The target is mouse CD28, specifically its Ig-like V-type domain.

Target sequence: LLVVDSNEVSLSCRYSYNLLAKEFRASLYKGVNSDVEVCVGNGNFTYQPQFRSNAEFNCDGDFDNETVTFRLWNLHVNHTDIYFCKIEFMYPPPYLDNERSNGTIIHIKE

Starting antibody Fv, numbered sequentially along each chain: VH: QVQLVQSGSELKKPGASVKVSCKASGYTETKYYMHWVRQAPGQGLEWMGWISSLNGLPTYADDFKGRFVFSLDTSVSTAYLQISSLKAEDTAVYYCARDNLKTGSLDYWGQGTLVTVSS VL: DIVMTQSPLSLPVTPGEPASISCKSSQSLYVSQLDINYLAWYLQKPGQSPQLLIYWASNRASGVPDRFSGSGSGTDFTLKISRVEAEDVGVYYCKQFLYPPAFGQGTKLEIK

In silico complex, binder last:
Amino acid sequence: LLVVDSNEVSLSCRYSYNLLAKEFRASLYKGVNSDVEVCVGNGNFTYQPQFRSNAEFNCDGDFDNETVTFRLWNLHVNHTDIYFCKIEFMYPPPYLDNERSNGTIIHIKE
Amino acid sequence: QVQLVQSGSELKKPGASVKVSCKASGYTETKYYMHWVRQAPGQGLEWMGWISSLNGLPTYADDFKGRFVFSLDTSVSTAYLQISSLKAEDTAVYYCARDNLKTGSLDYWGQGTLVTVSS
Amino acid sequence: DIVMTQSPLSLPVTPGEPASISCKSSQSLYVSQLDINYLAWYLQKPGQSPQLLIYWASNRASGVPDRFSGSGSGTDFTLKISRVEAEDVGVYYCKQFLYPPAFGQGTKLEIK
Repeated sequence: LLVVDSNEVSLSCRYSYNLLAKEFRASLYKGVNSDVEVCVGNGNFTYQPQFRSNAEFNCDGDFDNETVTFRLWNLHVNHTDIYFCKIEFMYPPPYLDNERSNGTIIHIKE
Repeated sequence: QVQLVQSGSELKKPGASVKVSCKASGYTETKYYMHWVRQAPGQGLEWMGWISSLNGLPTYADDFKGRFVFSLDTSVSTAYLQISSLKAEDTAVYYCARDNLKTGSLDYWGQGTLVTVSS
Repeated sequence: DIVMTQSPLSLPVTPGEPASISCKSSQSLYVSQLDINYLAWYLQKPGQSPQLLIYWASNRASGVPDRFSGSGSGTDFTLKISRVEAEDVGVYYCKQFLYPPAFGQGTKLEIK
């Protein structure tokens, strides 16, 4: 439920994790089937998350206080869609993932 | 059935390079670390690092930063260890082992690849 | 880094007798949130790759005989073999798998 009148937006997603993660992967998906991965952030033991876009628009992001924030820019009207986030914790074992978020509609005006 | 099959032994001269392969089969999991473990003749096991299937990024133990390069080709389920500028001290058996992300243990190991570096 | 120390380094044993191997870590391997000790035991038989015996300090891996048992928590861990058999010869390693993972030096079990 985000209405955007510029070509950029931030989307924040909460997560819960009862350990301090040493390796993790955050991803943002779009579409009603949440099957198009548009942004991926990877962190490792040096804690330097690196985000990359798999879409025609750009992305980056940040982790803070049980929240991942995706920042998207170079957005156009045809990127209006429902967006879902997912976070995977690889290390320390055991592997854990959060279920995808409930979805956020991002509506790009103009 | 789960298997890790490594490439055959290598005899090399100092200064050369070697690339050891480790092909996985029988796994259903797509998310894993592939570990590399060195064992010099008559010595114990030494953890070298891992490569993540999730992002393709390696992590090296401190003593293995530099001449050692891990890579992963998920399309053929094969991990590689490349060692450049070989030294006599690199003579060892190199094992690949794949962790069980549910427990964190190394429950399957390759058969090992002997790399011998001599003039 | 977490240093792993095994004792003894060499363990001659008469078949049928018990054996005990100690592993100590320089930092606690216990994570209370999960109730897990991040320690495993491996056996490398002569001429073979290592094989997993025990994970989470006390859980036997599939196919491992029940004469093998692991115990301990925090910094002090023990692997016991209740009755040693000839097939048990080899080098036993403990391994911590917090970060960075590390093996102990190994304990060579031999039939005397």

Every structure and binding outcome here is computed, not measured.

## Mutant 1

Which direction does predicted binding move with heavy Tyr33→Trp and light Tyr38→Met? Sharply downward. Heavy Tyr33 hydrogen-bonds to target Glu23 and rests against Met90 and Tyr91, while light Tyr38 lies on target Pro92 and Pro93 and bonds to the latter's backbone. Both swaps remove a hydroxyl, which may matter, but the mutant cannot be placed reliably. The starting design remains the reference, the best so far.

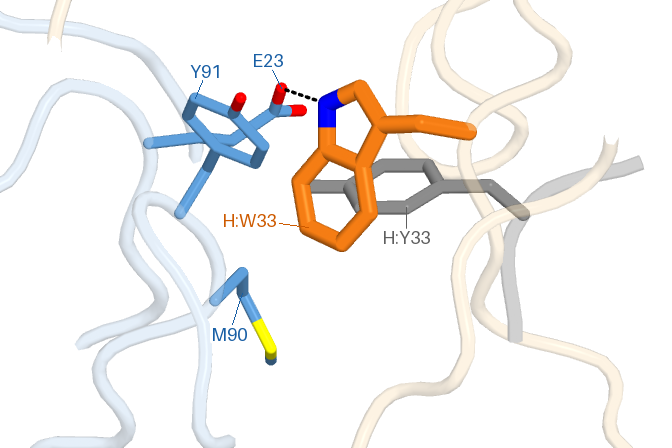
Heavy Tyr33→Trp, with the old side chain gray, the new one orange, and target Glu23, Met90 and Tyr91 blue. Only one of the repeated predictions is pictured each time, with dashes for its possible hydrogen bonds; the discussion ignores those that don't recur across predictions.

## Mutant 2

What is the predicted effect of heavy Trp50→Tyr and Leu54→Tyr? Negative. Heavy Tyr50 gains a hydrogen bond to target Glu23 but gives up Phe45, and heavy Tyr54 keeps target Met90 but loses Arg25. Backbone bonds from light Phe97 and Leu98 to target Tyr91 also disappear, so the losses plausibly outweigh the gain.

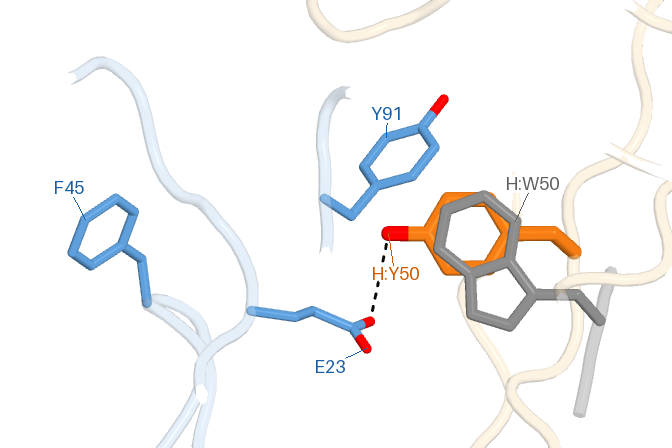
Heavy Trp50→Tyr beside target Glu23, Phe45 and Tyr91.

## Mutant 3

Should we expect heavy Trp50→Phe and Gly104→Pro to leave binding intact, or change it? Expect a change for the worse. Heavy Pro104 fits against target Pro93, which glycine only grazed. However, the smaller ring at heavy 50 reaches target Tyr91 without Phe45, and light Leu98 loses its backbone bond to that tyrosine.

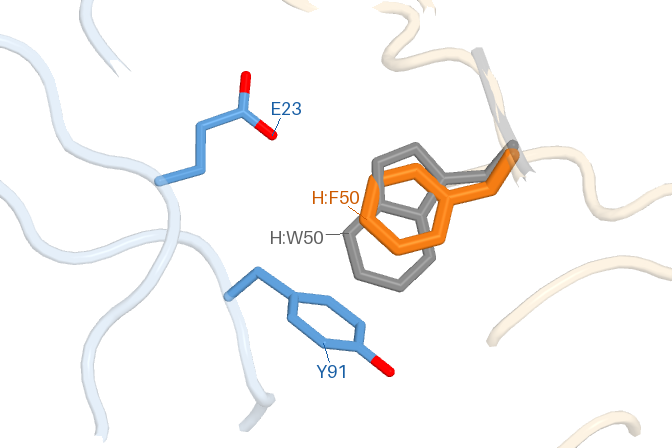
Heavy Trp50→Phe near target Glu23 and Tyr91, with the old binder laid onto the new pose.

## Mutant 4

Would heavy Lys102→Pro and light Phe97→Tyr compromise the binder's hold? Yes, the prediction is a weaker hold. In the reference, heavy Lys102 brushes target Pro94, and the backbone of light Phe97 bonds to target Tyr91. Proline might strain the heavy loop, but without a dependable structure, contacts cannot explain the result.

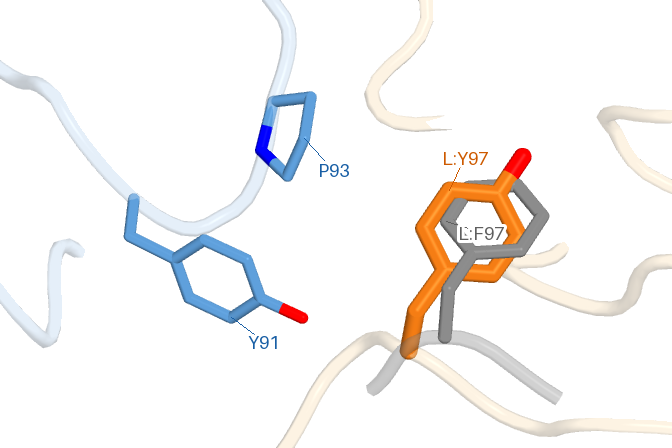
Light Phe97→Tyr beside target Tyr91 and Pro93.

## Mutant 5

How is binding expected to compare after heavy Thr103→Val and light Tyr38→Trp? Likely impaired relative to the reference. Heavy Thr103 only skims target Pro93, whereas light Tyr38 bonds to its backbone. Tryptophan may fail to reproduce that bond, though the mutant's placement is too uncertain to tell.

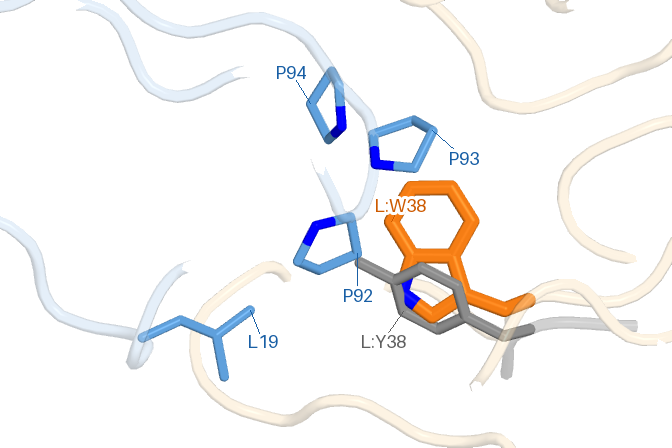
Light Tyr38→Trp near target Pro92, Pro93 and Pro94.

## Mutant 6

Heavy Leu54→Trp with light Tyr99→Phe: gain, loss, or wash? A predicted gain. Heavy Trp54 keeps target Met90 and trades Arg25 for Glu23, perhaps covering this strand surface better with its broad ring. Light Phe99 still meets target Phe45, suggesting that contact needs no hydroxyl. Both swaps enter the reference.

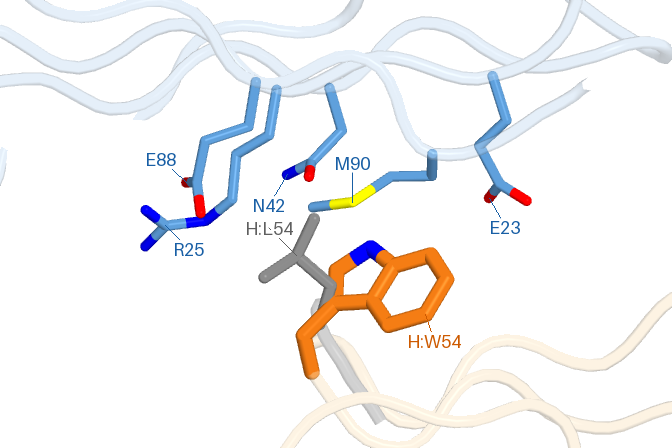
Heavy Leu54→Trp among target Glu23, Arg25 and Met90.

## Mutant 7

Which way does modelled binding go with heavy Ser52→Leu and light Leu34→Phe? Steeply downward. Light Phe34 leaves target Leu19 for Asn18, Pro94 and Leu96. Heavy Leu52 presses on target Glu23, which serine scarcely reached, and heavy Tyr33 loses its hydrogen bond there. Crowding a carboxylate with a nonpolar group could be costly, although neither swap is tested alone.

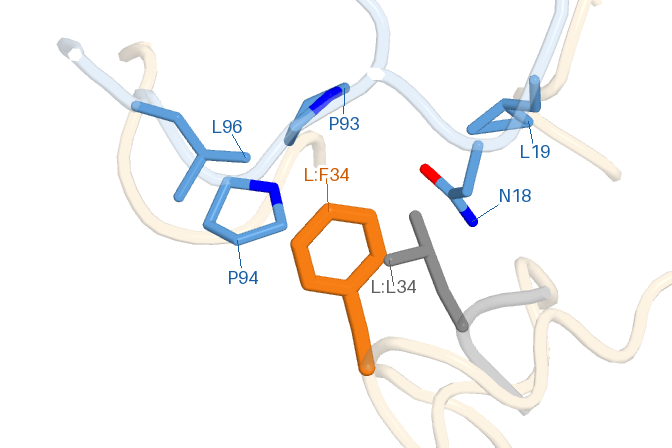
Light Leu34→Phe among target Asn18, Leu19, Pro94 and Leu96.

## Mutant 8

What is the computed effect of heavy Leu101→Met and light Tyr38→Gln? Negative. Heavy Met101 preserves the backbone pairing with target Tyr95 and adds Met90. Light Gln38 still bonds to target Pro93 but no longer lies against it or Pro92, suggesting that the tyrosine ring matters too. Contacts with target Phe45 also fall away.

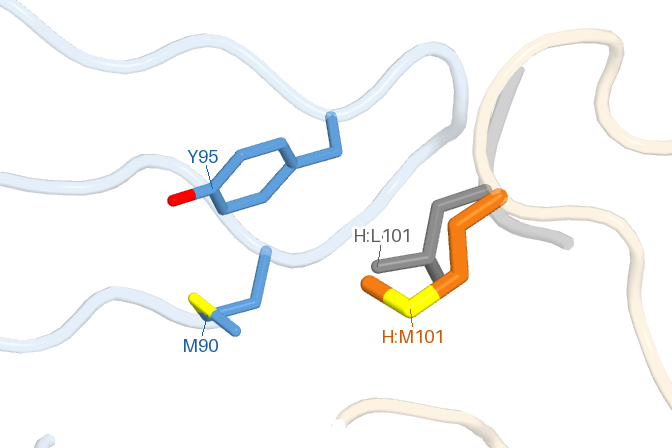
Heavy Leu101→Met beside target Met90 and Tyr95.

## Mutant 9

Should heavy Asn55→Phe and light Trp56→Phe leave binding intact, or change it? They are predicted to change it for the better. Heavy Asn55 hardly engaged the target, but phenylalanine spreads across target Val40, Gly41, Asn42, Gln50 and Arg52, bonding to the last through backbone. Light Phe56 merely grazes target Pro93, where tryptophan had no steady contact, so the heavy swap seems the likelier contributor, though unproven. Both carry forward.

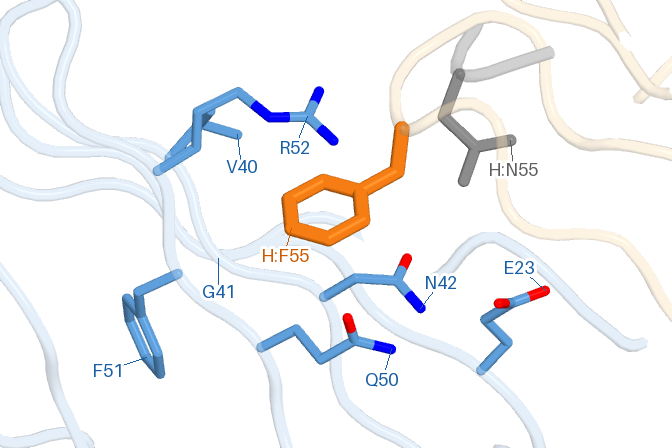
Heavy Asn55→Phe with target Val40, Gly41, Asn42, Gln50 and Arg52.

## Mutant 10

Would heavy Leu101→Tyr with light Ile36→Val, Phe97→Val and Leu98→Arg loosen the hold? Yes, severely, by prediction. The binder shifts, and heavy Tyr101 touches target Met90, Tyr91 and Tyr95 without leucine's backbone pairing to Tyr95. Light 97 and 98 lose their backbone bonds to target Tyr91, and light 36 loses its faint contact. New hydrogen bonds elsewhere apparently cannot compensate.

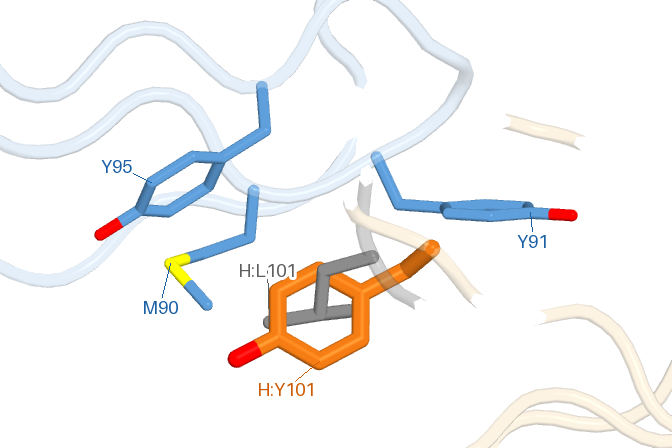
Heavy Leu101→Tyr beside target Met90, Tyr91 and Tyr95.

## Mutant 11

What binding outcome is expected from heavy Ser52→Gln with light Val31→Tyr, Phe97→His and Pro101→Glu? Likely improved relative to the reference. Heavy Gln52 hydrogen-bonds to target Asn42, and light Glu101 to target Tyr91, both from positions with little or no previous contact. Light Tyr31 retains target Leu20, and light His97 retains target Tyr91 and Pro93. The added polar partners may explain the gain, and all four swaps join the reference.

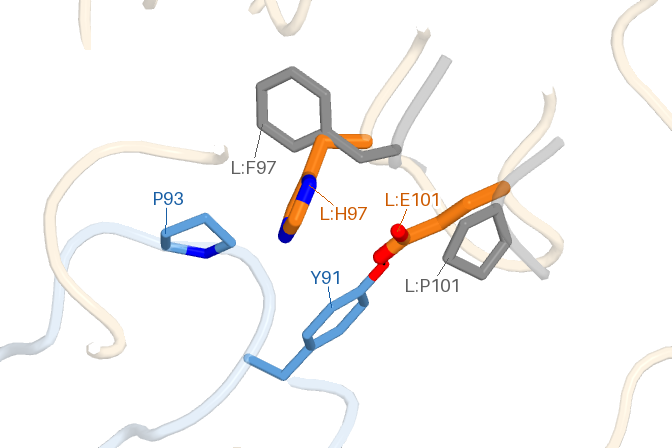
Light Phe97→His and Pro101→Glu near target Tyr91 and Pro93.

## Mutant 12

A quick check on heavy Phe55→Gln and light His97→Phe: gain, loss, or wash? A computed loss. The light reversion keeps the same contacts. Heavy Gln55, however, holds only target Asn42 out of the broad patch under the ring, and heavy Gln52 and Trp54 lose their bonds to that residue. This points toward position 55.

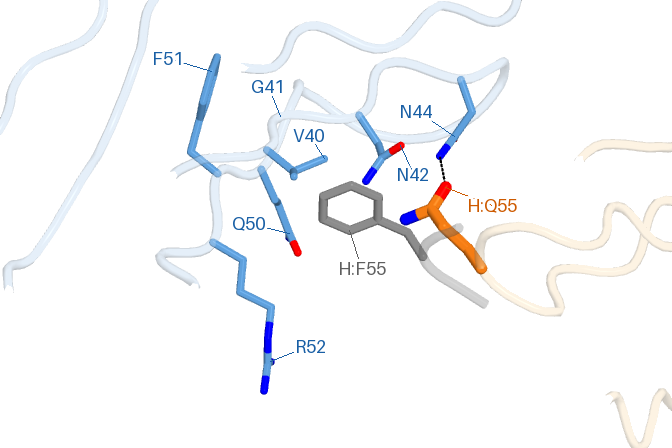
Heavy Phe55→Gln with target Val40, Asn42, Phe51 and Arg52.

## Mutant 13

Where does predicted binding move with heavy Lys31→Arg? Nowhere; it stays about flat. Either side chain forms a salt bridge with target Glu88 while sitting near the like charge of target Arg25. The balance of attraction and repulsion seems unchanged, and the reference keeps lysine.

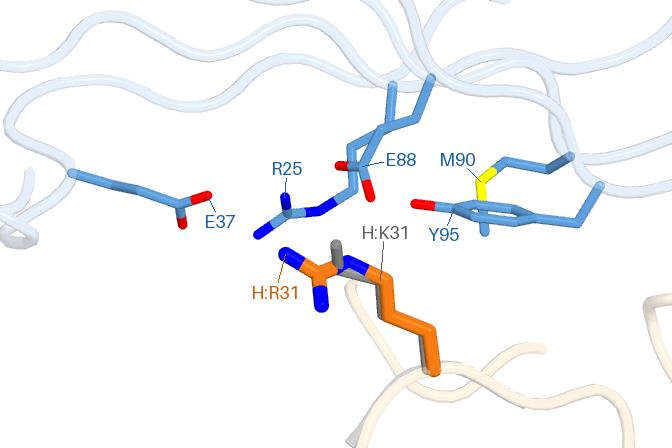
Heavy Lys31→Arg near target Arg25, Glu88 and Met90.

## Mutant 14

What is the effect of heavy Tyr33→Asp on modelled binding? Negative. The hydrogen bond to target Glu23 and the packing against Tyr91 give way to a negative charge beside that glutamate. Heavy Trp54 and Pro58 lose hydrogen bonds too. This lone swap probably pays for both lost contact and repulsion.

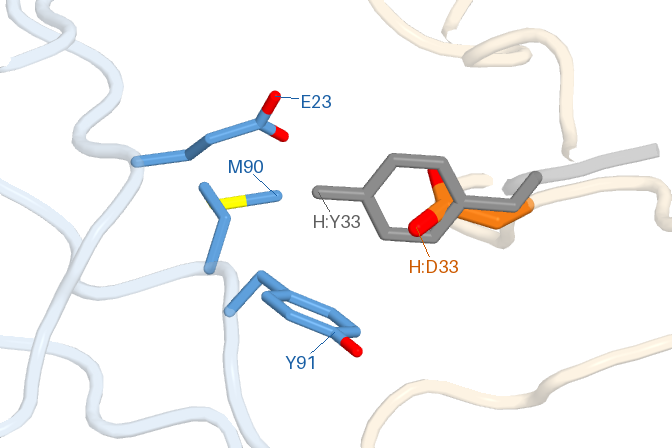
Heavy Tyr33→Asp beside target Glu23, Met90 and Tyr91.

## Mutant 15

Should we expect binding to stay intact with heavy Leu57→Tyr and light Ile36→Tyr? No, expect it to worsen. The rings find no new partners: heavy 57 still meets target Tyr47 and Gln50, and light 36 target Pro94. Heavy Trp54 and Pro58 lose bonds to target Asn42 and Tyr47, respectively, so the added bulk may displace their loop.

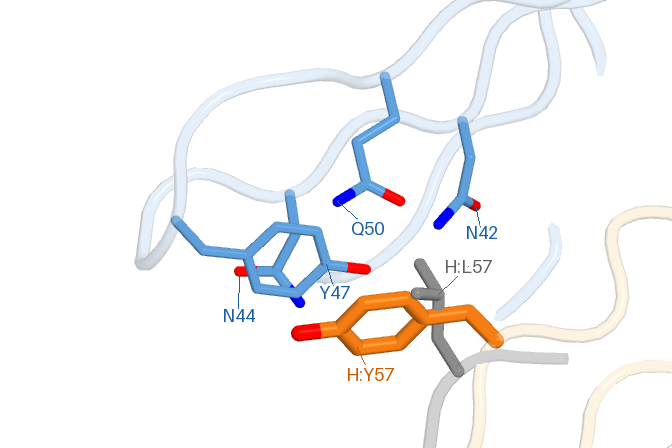
Heavy Leu57→Tyr near target Tyr47 and Gln50.

## Mutant 16

Would heavy Phe55→Gln and light Tyr31→Asn compromise the hold? Yes, it is predicted to weaken. Heavy Gln55 again keeps only target Asn42, while light Asn31 gives up target Leu20 for a glancing touch on Asn18. Both swaps remove aromatic packing, and either could contribute.

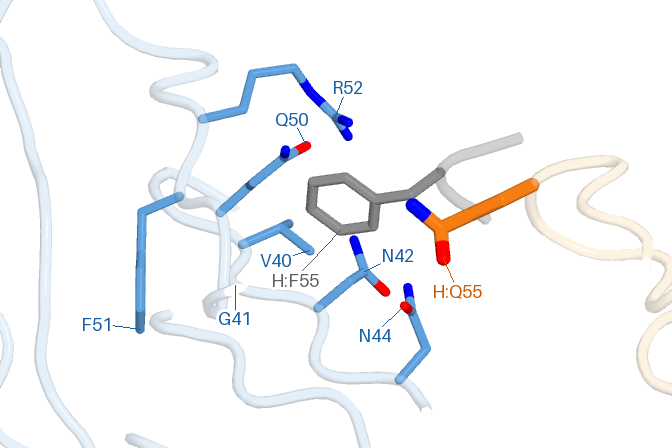
Heavy Phe55→Gln with target Gly41, Asn42, Gln50 and Phe51.

## Mutant 17

What is the expected outcome of heavy Asp99→Gln? Binding is likely improved relative to the reference. Aspartate had no steady target contact, and glutamine only brushes target Tyr91 and Pro93. Elsewhere, heavy Tyr33 replaces heavy Lys31 against target Met90, and light His97 leaves target Pro93. These contacts do not clearly explain the gain; removing a charge near a largely nonpolar loop may help. The swap is kept.

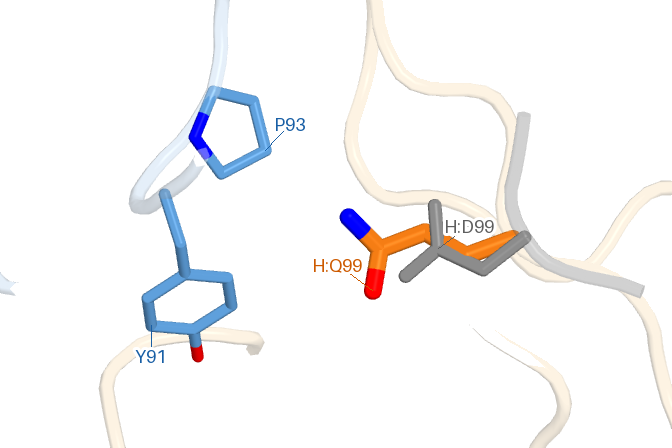
Heavy Asp99→Gln near target Tyr91 and Pro93.

## What the predictions favor

Mutant 17 is the best design overall, with a confidently modelled interface and far better predicted binding than the start. It carries heavy Ser52→Gln, Leu54→Trp, Asn55→Phe and Asp99→Gln, plus light Val31→Tyr, Trp56→Phe, Phe97→His, Tyr99→Phe and Pro101→Glu.

Final sequence: VH: QVQLVQSGSELKKPGASVKVSCKASGYTETKYYMHWVRQAPGQGLEWMGWIQSWFGLPTYADDFKGRFVFSLDTSVSTAYLQISSLKAEDTAVYYCARQNLKTGSLDYWGQGTLVTVSS VL: DIVMTQSPLSLPVTPGEPASISCKSSQSLYYSQLDINYLAWYLQKPGQSPQLLIYFASNRASGVPDRFSGSGSGTDFTLKISRVEAEDVGVYYCKQHLFPEAFGQGTKLEIK

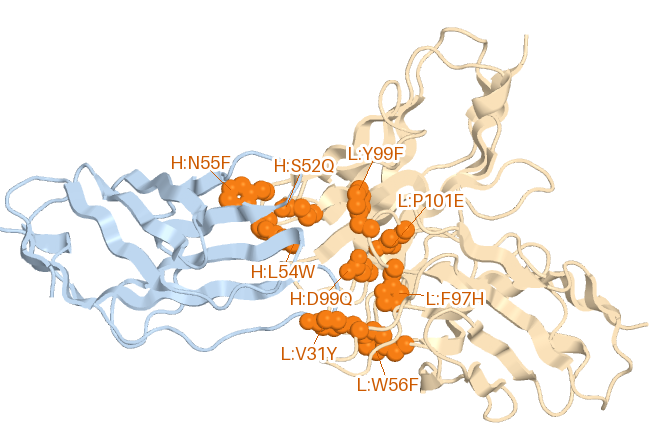
The final complex, with the target pale blue, the binder pale orange and side chains that differ from the start as orange spheres.

On the target's strands, the predictions favor aromatic rings alongside polar partners. Heavy Trp54 covers target Glu23, Arg25 and Met90, and heavy Phe55 covers the patch around target Gly41 and Phe51. Heavy Tyr33 and Gln52 hydrogen-bond to target Glu23, with Gln52 also reaching target Asn42. At heavy 31, lysine or arginine suits target Glu88.

Along target Tyr91 to Tyr95, they favor light Tyr38 against the prolines, a hydrogen-bond acceptor at light 101 for target Tyr91, and neutral glutamine over aspartate at heavy 99. Backbone bonds from heavy Leu101 and light His97 and Phe99 complete this edge.

They disfavor an acidic or bulky aliphatic group beside target Glu23, smaller rings at heavy 50, losing the ring at heavy 55, replacing light Tyr38, and added bulk that costs existing hydrogen bonds. Most of these preferences are inferred from combined swaps; only heavy 31, 33 and 99 are tested alone.